The target was a thermonuclease family protein from Akkermansia, or possibly one domain of it.

Target sequence: MAFAESIRGVVINVIDGDTVILLEKTPEQMRTHRIRLEGIDAPERGQDGYEGAKKYLEKLIWGETVTVRYTENDRYGRILGEIWHGKMFVNEEMVKEGWAWIYKNFWNLYT

Starting nanobody, numbered sequentially along the chain: DVQLQASGGGSVQAGGSLRLSCVASQNISNIFFMGWYRQVPGSQRERVALINDDYTYYAGSVEGRFTISRDNAKNSIYLQMNNLKPEDSAVYYCRAFSFGDYWGQGTQVTVSS

All structures and binding effects described here were inferred by computation, and none was observed experimentally.

Modeling suggested that, upon N52L substitution in CDR2, the binder lost much of its affinity for the target. Binder N52 had rested against target W62, whereas the mutant could not be placed reliably. A small polar amide may have suited this position better than a branched hydrocarbon. The starting design remained the reference.

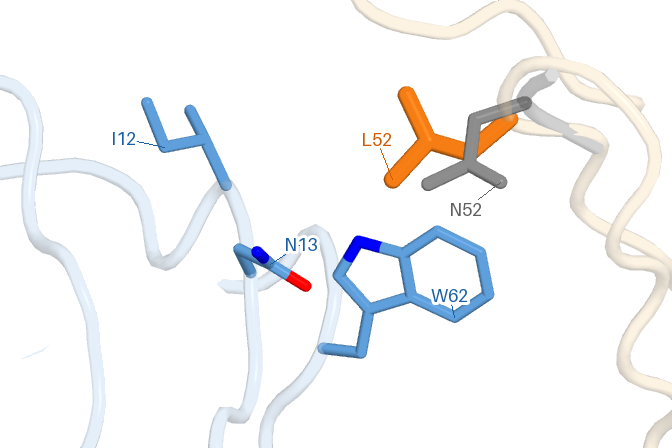
Binder N52L laid onto the earlier design's pose near target I12, N13 and W62, with the old side chain in gray, the new one in orange and target residues in blue. Only one of the repeated predictions is pictured each time, with dashes for its possible hydrogen bonds; the discussion ignores those that don't recur across predictions.

With D101L installed in CDR3, the binder was predicted to be far inferior. Binder D101 had only grazed target K25, and the mutant had no dependable bound structure. So slight a contact did not explain the loss, although the carboxylate may have supported the loop or complemented the nearby lysine. D101 was retained.

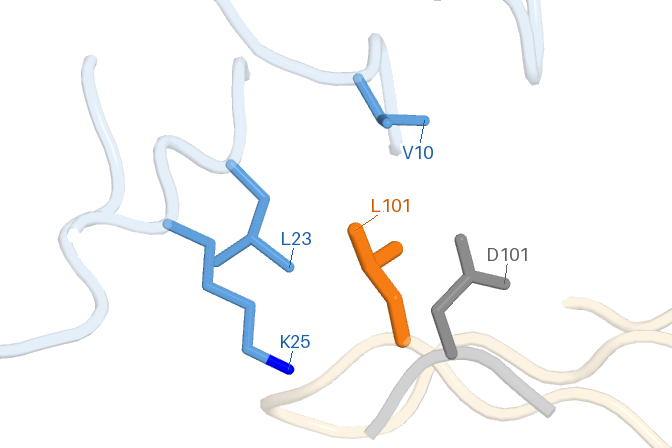
Binder D101L with target V10, L23 and K25.

Taken on its own, Y57D in CDR2 appeared to favor binding in the model. Binder Y57 had lain against target K59 and W62. The aspartate kept contact with W62 and formed salt bridges to target K55 and K59, which probably outweighed its proximity to the like-charged target E58. Binder Y55 also gained a hydrogen bond to target N13. This mutant became the reference.

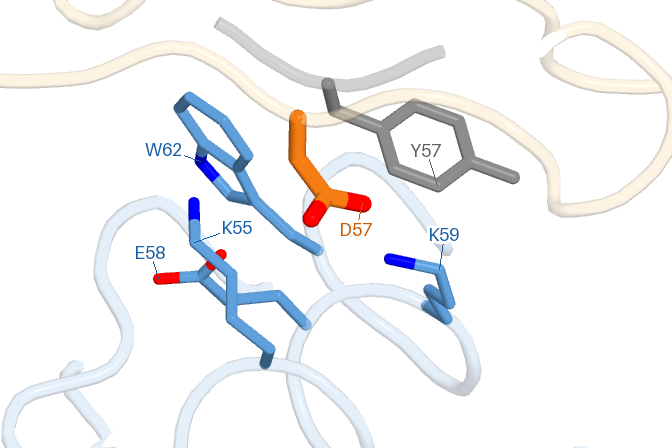
Binder Y57D with target K55, E58, K59 and W62.

For F97D in CDR3, predicted affinity was severely compromised. Binder F97 had covered target V10, I12, L23 and K25, and no reliable complex emerged with aspartate. This strand surface was largely aliphatic, so a carboxylate presumably gave up hydrophobic contact and was costly to bury, even with a lysine nearby. F97 was kept.

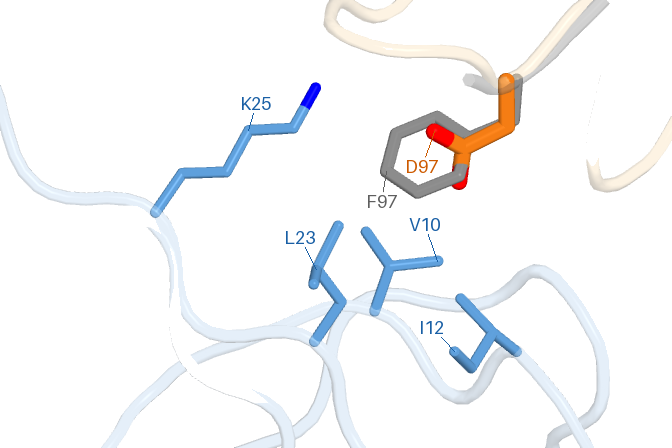
Binder F97D laid onto the earlier design's pose, with target V10, I12, L23 and K25.

Following F99N in CDR3, affinity for the target was expected to increase. Both binder residues contacted target M30 and made a backbone hydrogen bond to target K25, so the contacts did not account for the gain. The aromatic ring was evidently dispensable, and F99N was carried forward.

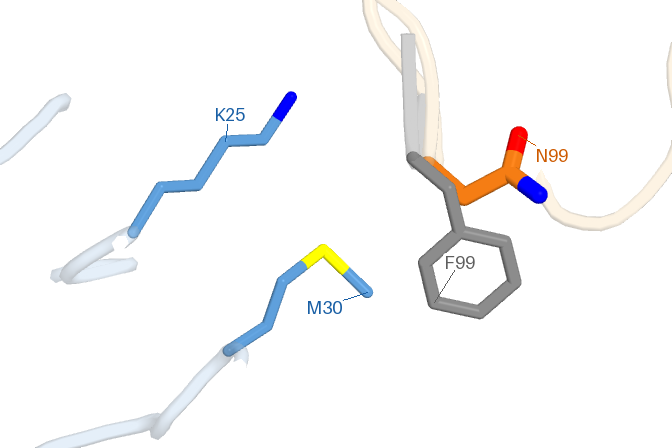
Binder F99N with target K25 and M30.

Against the reference, F32Y/Y55S was predicted to bind more strongly. In CDR1, binder Y32 met target I12 and L23 just as phenylalanine had. In CDR2, binder Y55 had hydrogen-bonded to target N13 and the V14 backbone and leaned on E58 and W62. The shorter serine stayed against W62 but hydrogen-bonded to target helix residues K54 and E58. Binder N52 acquired a hydrogen bond to target N13, while binder Y37 lost its bond to the target G63 backbone. This mutant alone could not apportion the gain, and both substitutions entered the reference.

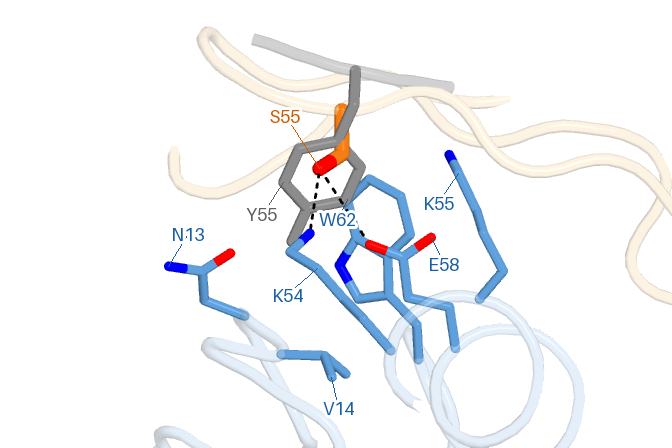
Binder Y55S with target N13, V14, K54, K55, E58 and W62.

Modeling indicated that the binder retained its affinity upon T56D substitution in CDR2. Binder residue 56 hydrogen-bonded to target K55 through its backbone, which either side chain allowed. The bond between binder N52 and target N13 disappeared at no evident cost. The reference was unchanged.

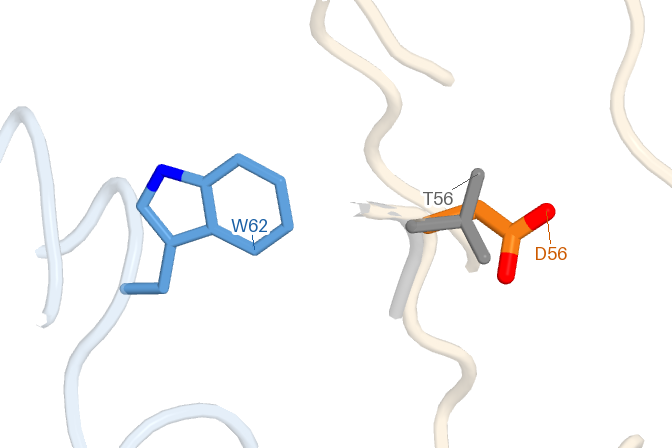
Binder T56D with target W62.

With the reversion Y32F installed, the binder was predicted to be equivalent to the reference. Either ring lay against target I12 and L23, so the hydroxyl seemed to add little. This pointed to Y55S as the likelier source of the earlier paired gain. Y32 stayed in place.

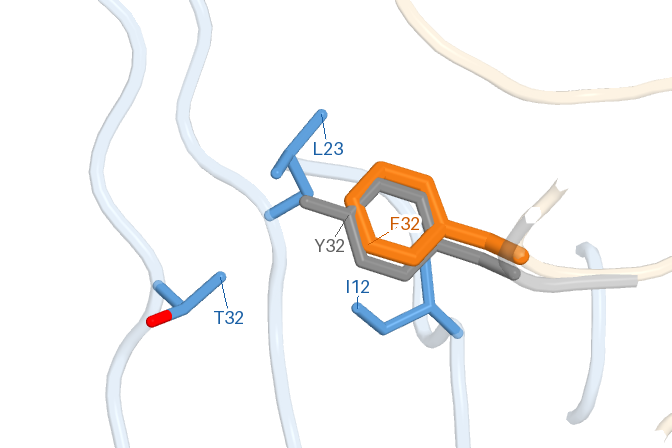
Binder Y32F with target I12, L23 and T32.

By itself, L50F in CDR2 appeared strongly to disfavor binding in the model. Binder L50 had abutted target W62. Phenylalanine reached both W62 and target G63, but the backbone hydrogen bond from binder Y58 to target K59 was lost. The larger ring may have crowded a closely fitted site and displaced the neighboring segment. L50 was retained.

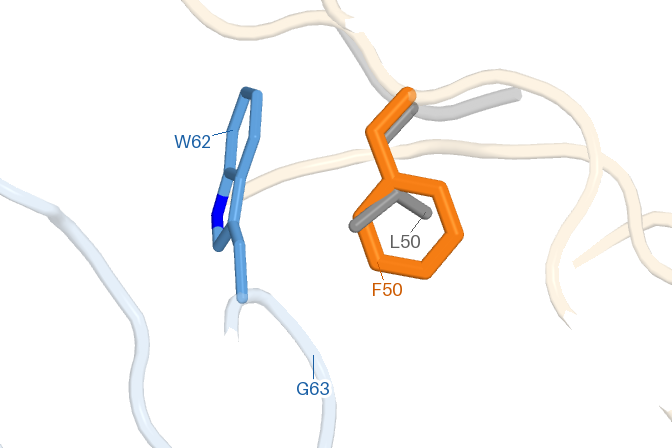
Binder L50F with target W62 and G63.

For the double reversion S55Y/D57Y, predicted affinity was heavily compromised. Binder Y55 exchanged the serine's hydrogen bonds to target K54 and E58 for one to N13. Binder Y57 touched target K59 and W62 but could not form the aspartate's salt bridge. Target K59 also lost its hydrogen bond to the binder Y58 backbone and its salt bridge with binder framework residue E63. Disruption around this lysine was a plausible cause, although the pair did not separate the substitutions. Neither was adopted.

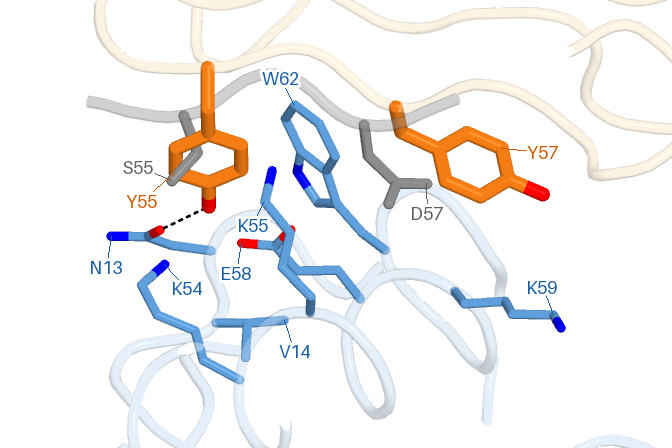
Binder S55Y/D57Y with target N13, V14, K54, K55, E58, K59 and W62.

After N52M, affinity for the target was expected to decrease. Methionine preserved contact with target W62 but lacked the hydrogen bond to target N13, and binder S55 lost its contacts with target K54, E58 and W62. Because T56D had shed the N13 bond harmlessly, the likelier explanation, shared with N52L, was that a larger nonpolar side chain fitted poorly within CDR2. N52 was kept.

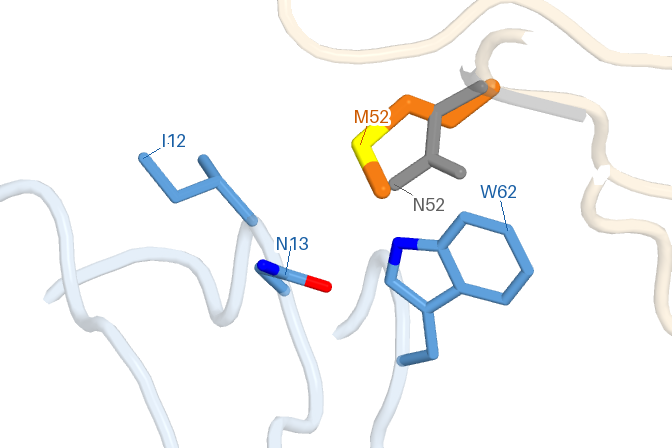
Binder N52M with target I12, N13 and W62.

Relative to the reference, D57W was computed to bind more weakly. Tryptophan still contacted target E58, K59 and W62, but the salt bridge to K59 was gone. So were that lysine's bonds to binder Y58 and E63, and the hydrogen bond from binder S55 to target E58. Like tyrosine, a bulky neutral ring seemed a poor replacement for a compact acid. The reference stood.

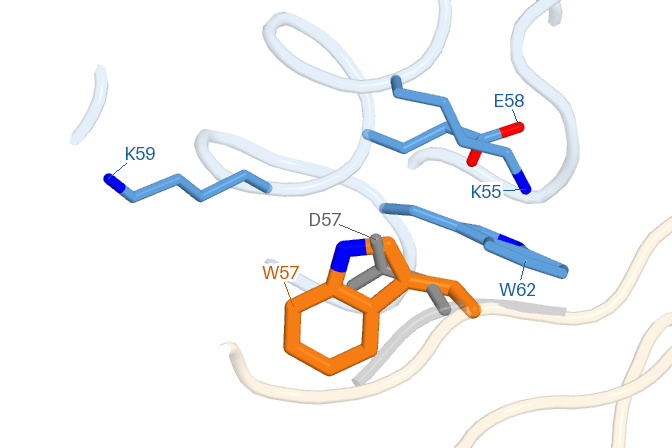
Binder D57W with target K55, E58, K59 and W62.

Modeling suggested that F33L in CDR1 cost the binder affinity. Binder F33 had spanned target V10, I12, W62 and G63, whereas leucine reached only I12 and W62. Binder R95 also lost its hydrogen bond to the target G63 backbone, although binder Y37 regained one. Hydrophobicity alone seemed insufficient without the ring's reach from the strand to the loop. F33 was retained.

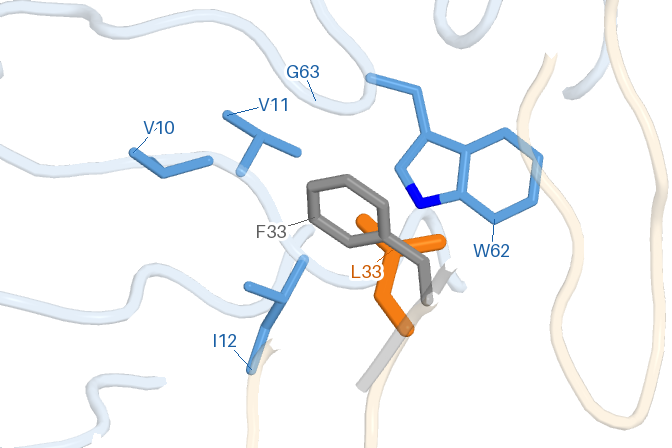
Binder F33L with target V10, V11, I12, W62 and G63.

With I51T installed in CDR2, the binder was expected to perform about as well as before. Isoleucine and threonine each made only marginal contact with target W62, consistent with a position that contributed little directly. The substitution was not carried forward.

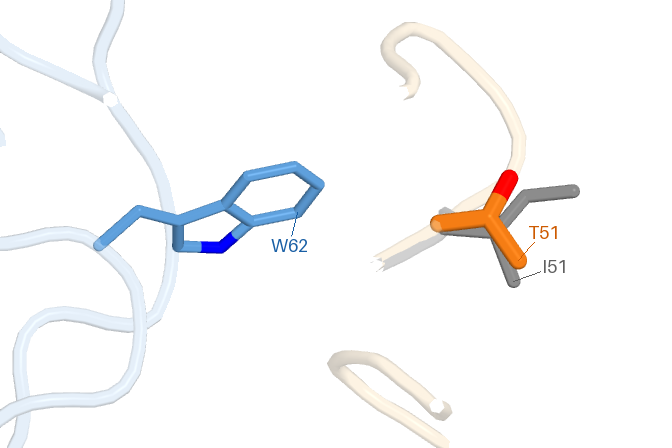
Binder I51T with target W62.

Taken alone, I51L appeared binding-neutral in the model. Leucine likewise only brushed target W62. Binder Y37 gained a hydrogen bond to the target G63 backbone and binder N52 lost its bond to target N13, with no evident net effect. I51 remained.

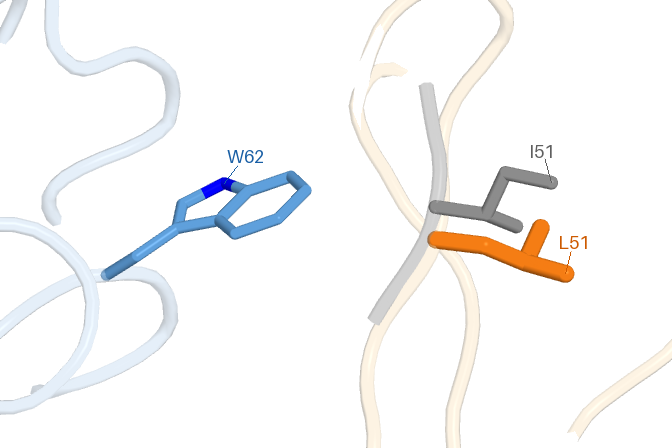
Binder I51L with target W62.

For T56E, predicted affinity was essentially unaltered. As with aspartate, the backbone hydrogen bond to target K55 persisted and no salt bridge formed. An added acid apparently gained nothing unless it was positioned to meet a lysine. The reference kept T56.

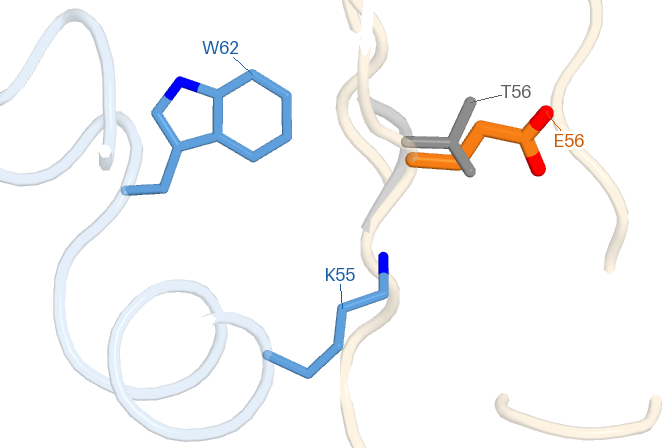
Binder T56E with target K55 and W62.

Following S55Y/N99D, affinity was expected to stay about the same. Binder Y55 gave up the serine's hydrogen bonds to target K54 and E58 and again bonded to target N13 and the V14 backbone. Binder D99 sat more firmly against target M30 than asparagine had, and binder D57 regained a salt bridge to target K55. Tyrosine was thus tolerated at position 55 in this setting, though the substitutions may have offset each other. Neither was adopted.

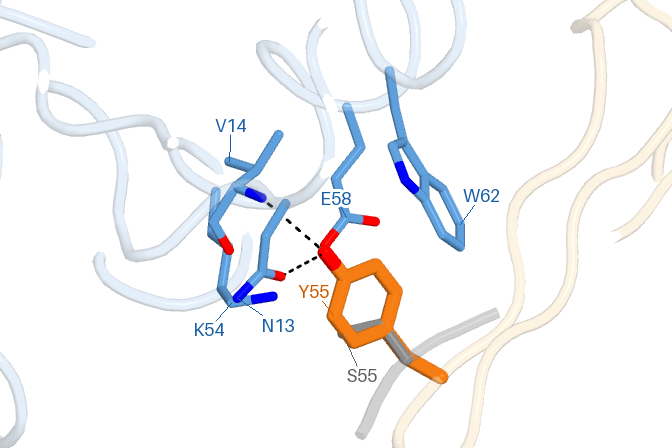
Binder S55Y with target N13, V14, K54, E58 and W62.

Compared with the reference, R95Q at the base of CDR3 was predicted to bind more strongly. Binder R95 had hydrogen-bonded to the target G63 backbone, while glutamine made no lasting target contact. Binder framework residue R47 took up bonding to G63 and released the target K59 backbone. Binder D54 gained a salt bridge to target K54, and binder D57 no longer sat close to target E58. The benefit was probably indirect, with removal of the long cation allowing a better arrangement of charges. This mutant became the reference.

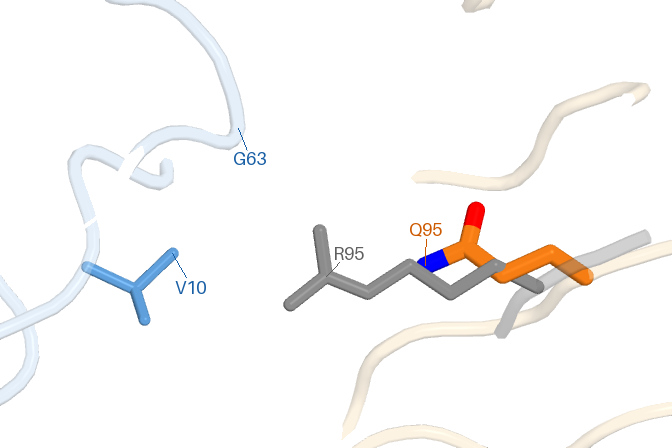
Binder R95Q with target V10 and G63.

Modeling indicated that the binder lost much of its affinity upon the reversion D57Y. Tyrosine contacted target K59 and W62, but the salt bridge and the binder Y58 backbone bond to K59 were lost. Binder R47 shifted from target G63 toward the backbone of target E58 and K59. This single substitution supported the importance of D57 and suggested that its removal could account for the S55Y/D57Y result. D57 was retained.

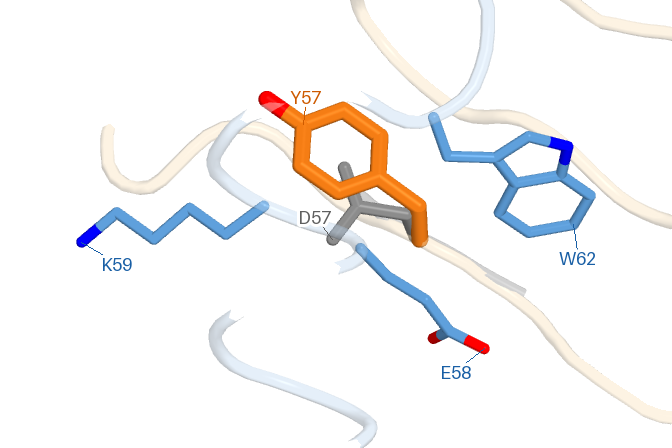
Binder D57Y with target E58, K59 and W62.

The best design overall carried F32Y/Y55S/Y57D/R95Q/F99N. It was predicted to bind far better than the starting nanobody, and its interface was modeled with confidence.

Final sequence: DVQLQASGGGSVQAGGSLRLSCVASQNISNIYFMGWYRQVPGSQRERVALINDDSTDYAGSVEGRFTISRDNAKNSIYLQMNNLKPEDSAVYYCQAFSNGDYWGQGTQVTVSS

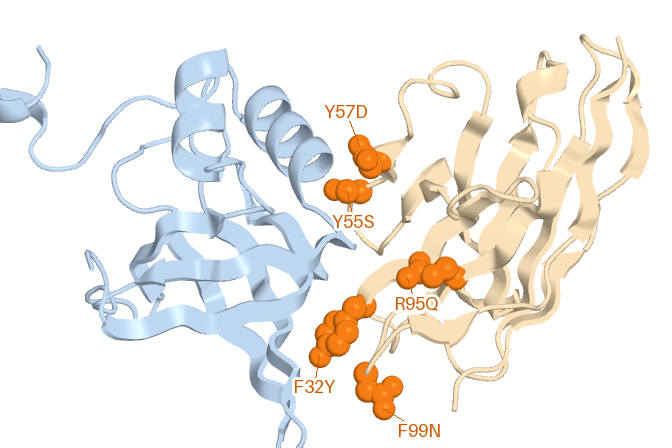
The whole final complex, with the target in pale blue, the binder in pale orange and side chains that differ from the start as orange spheres.

Overall, the predictions favored aromatic coverage of the target's hydrophobic strand surface at V10, I12 and L23. Binder F33 and F97 supplied it, together with either tyrosine or phenylalanine at position 32. Around target W62, they favored the modest bulk of binder L50 and the small polar N52, while binder R47 engaged the backbone of target W62 and G63 and formed a salt bridge with target E64.

Along the target's lysine-rich helix, the clearest preference was for aspartate at binder position 57, which paired with target K59 alongside binder E63 and the Y58 backbone. Binder D54 met target K54, and binder S55 met target E58, although the case for serine was less firm. In CDR3, glutamine was preferred to arginine at position 95 and asparagine to phenylalanine at position 99. Binder positions 51 and 56 tolerated the substitutions tried without benefit.

The predictions argued against aromatic rings at binder positions 50 and 57, larger nonpolar residues at 52, shrinking F33 to leucine, placing an acid at 97, and replacing D101 with leucine.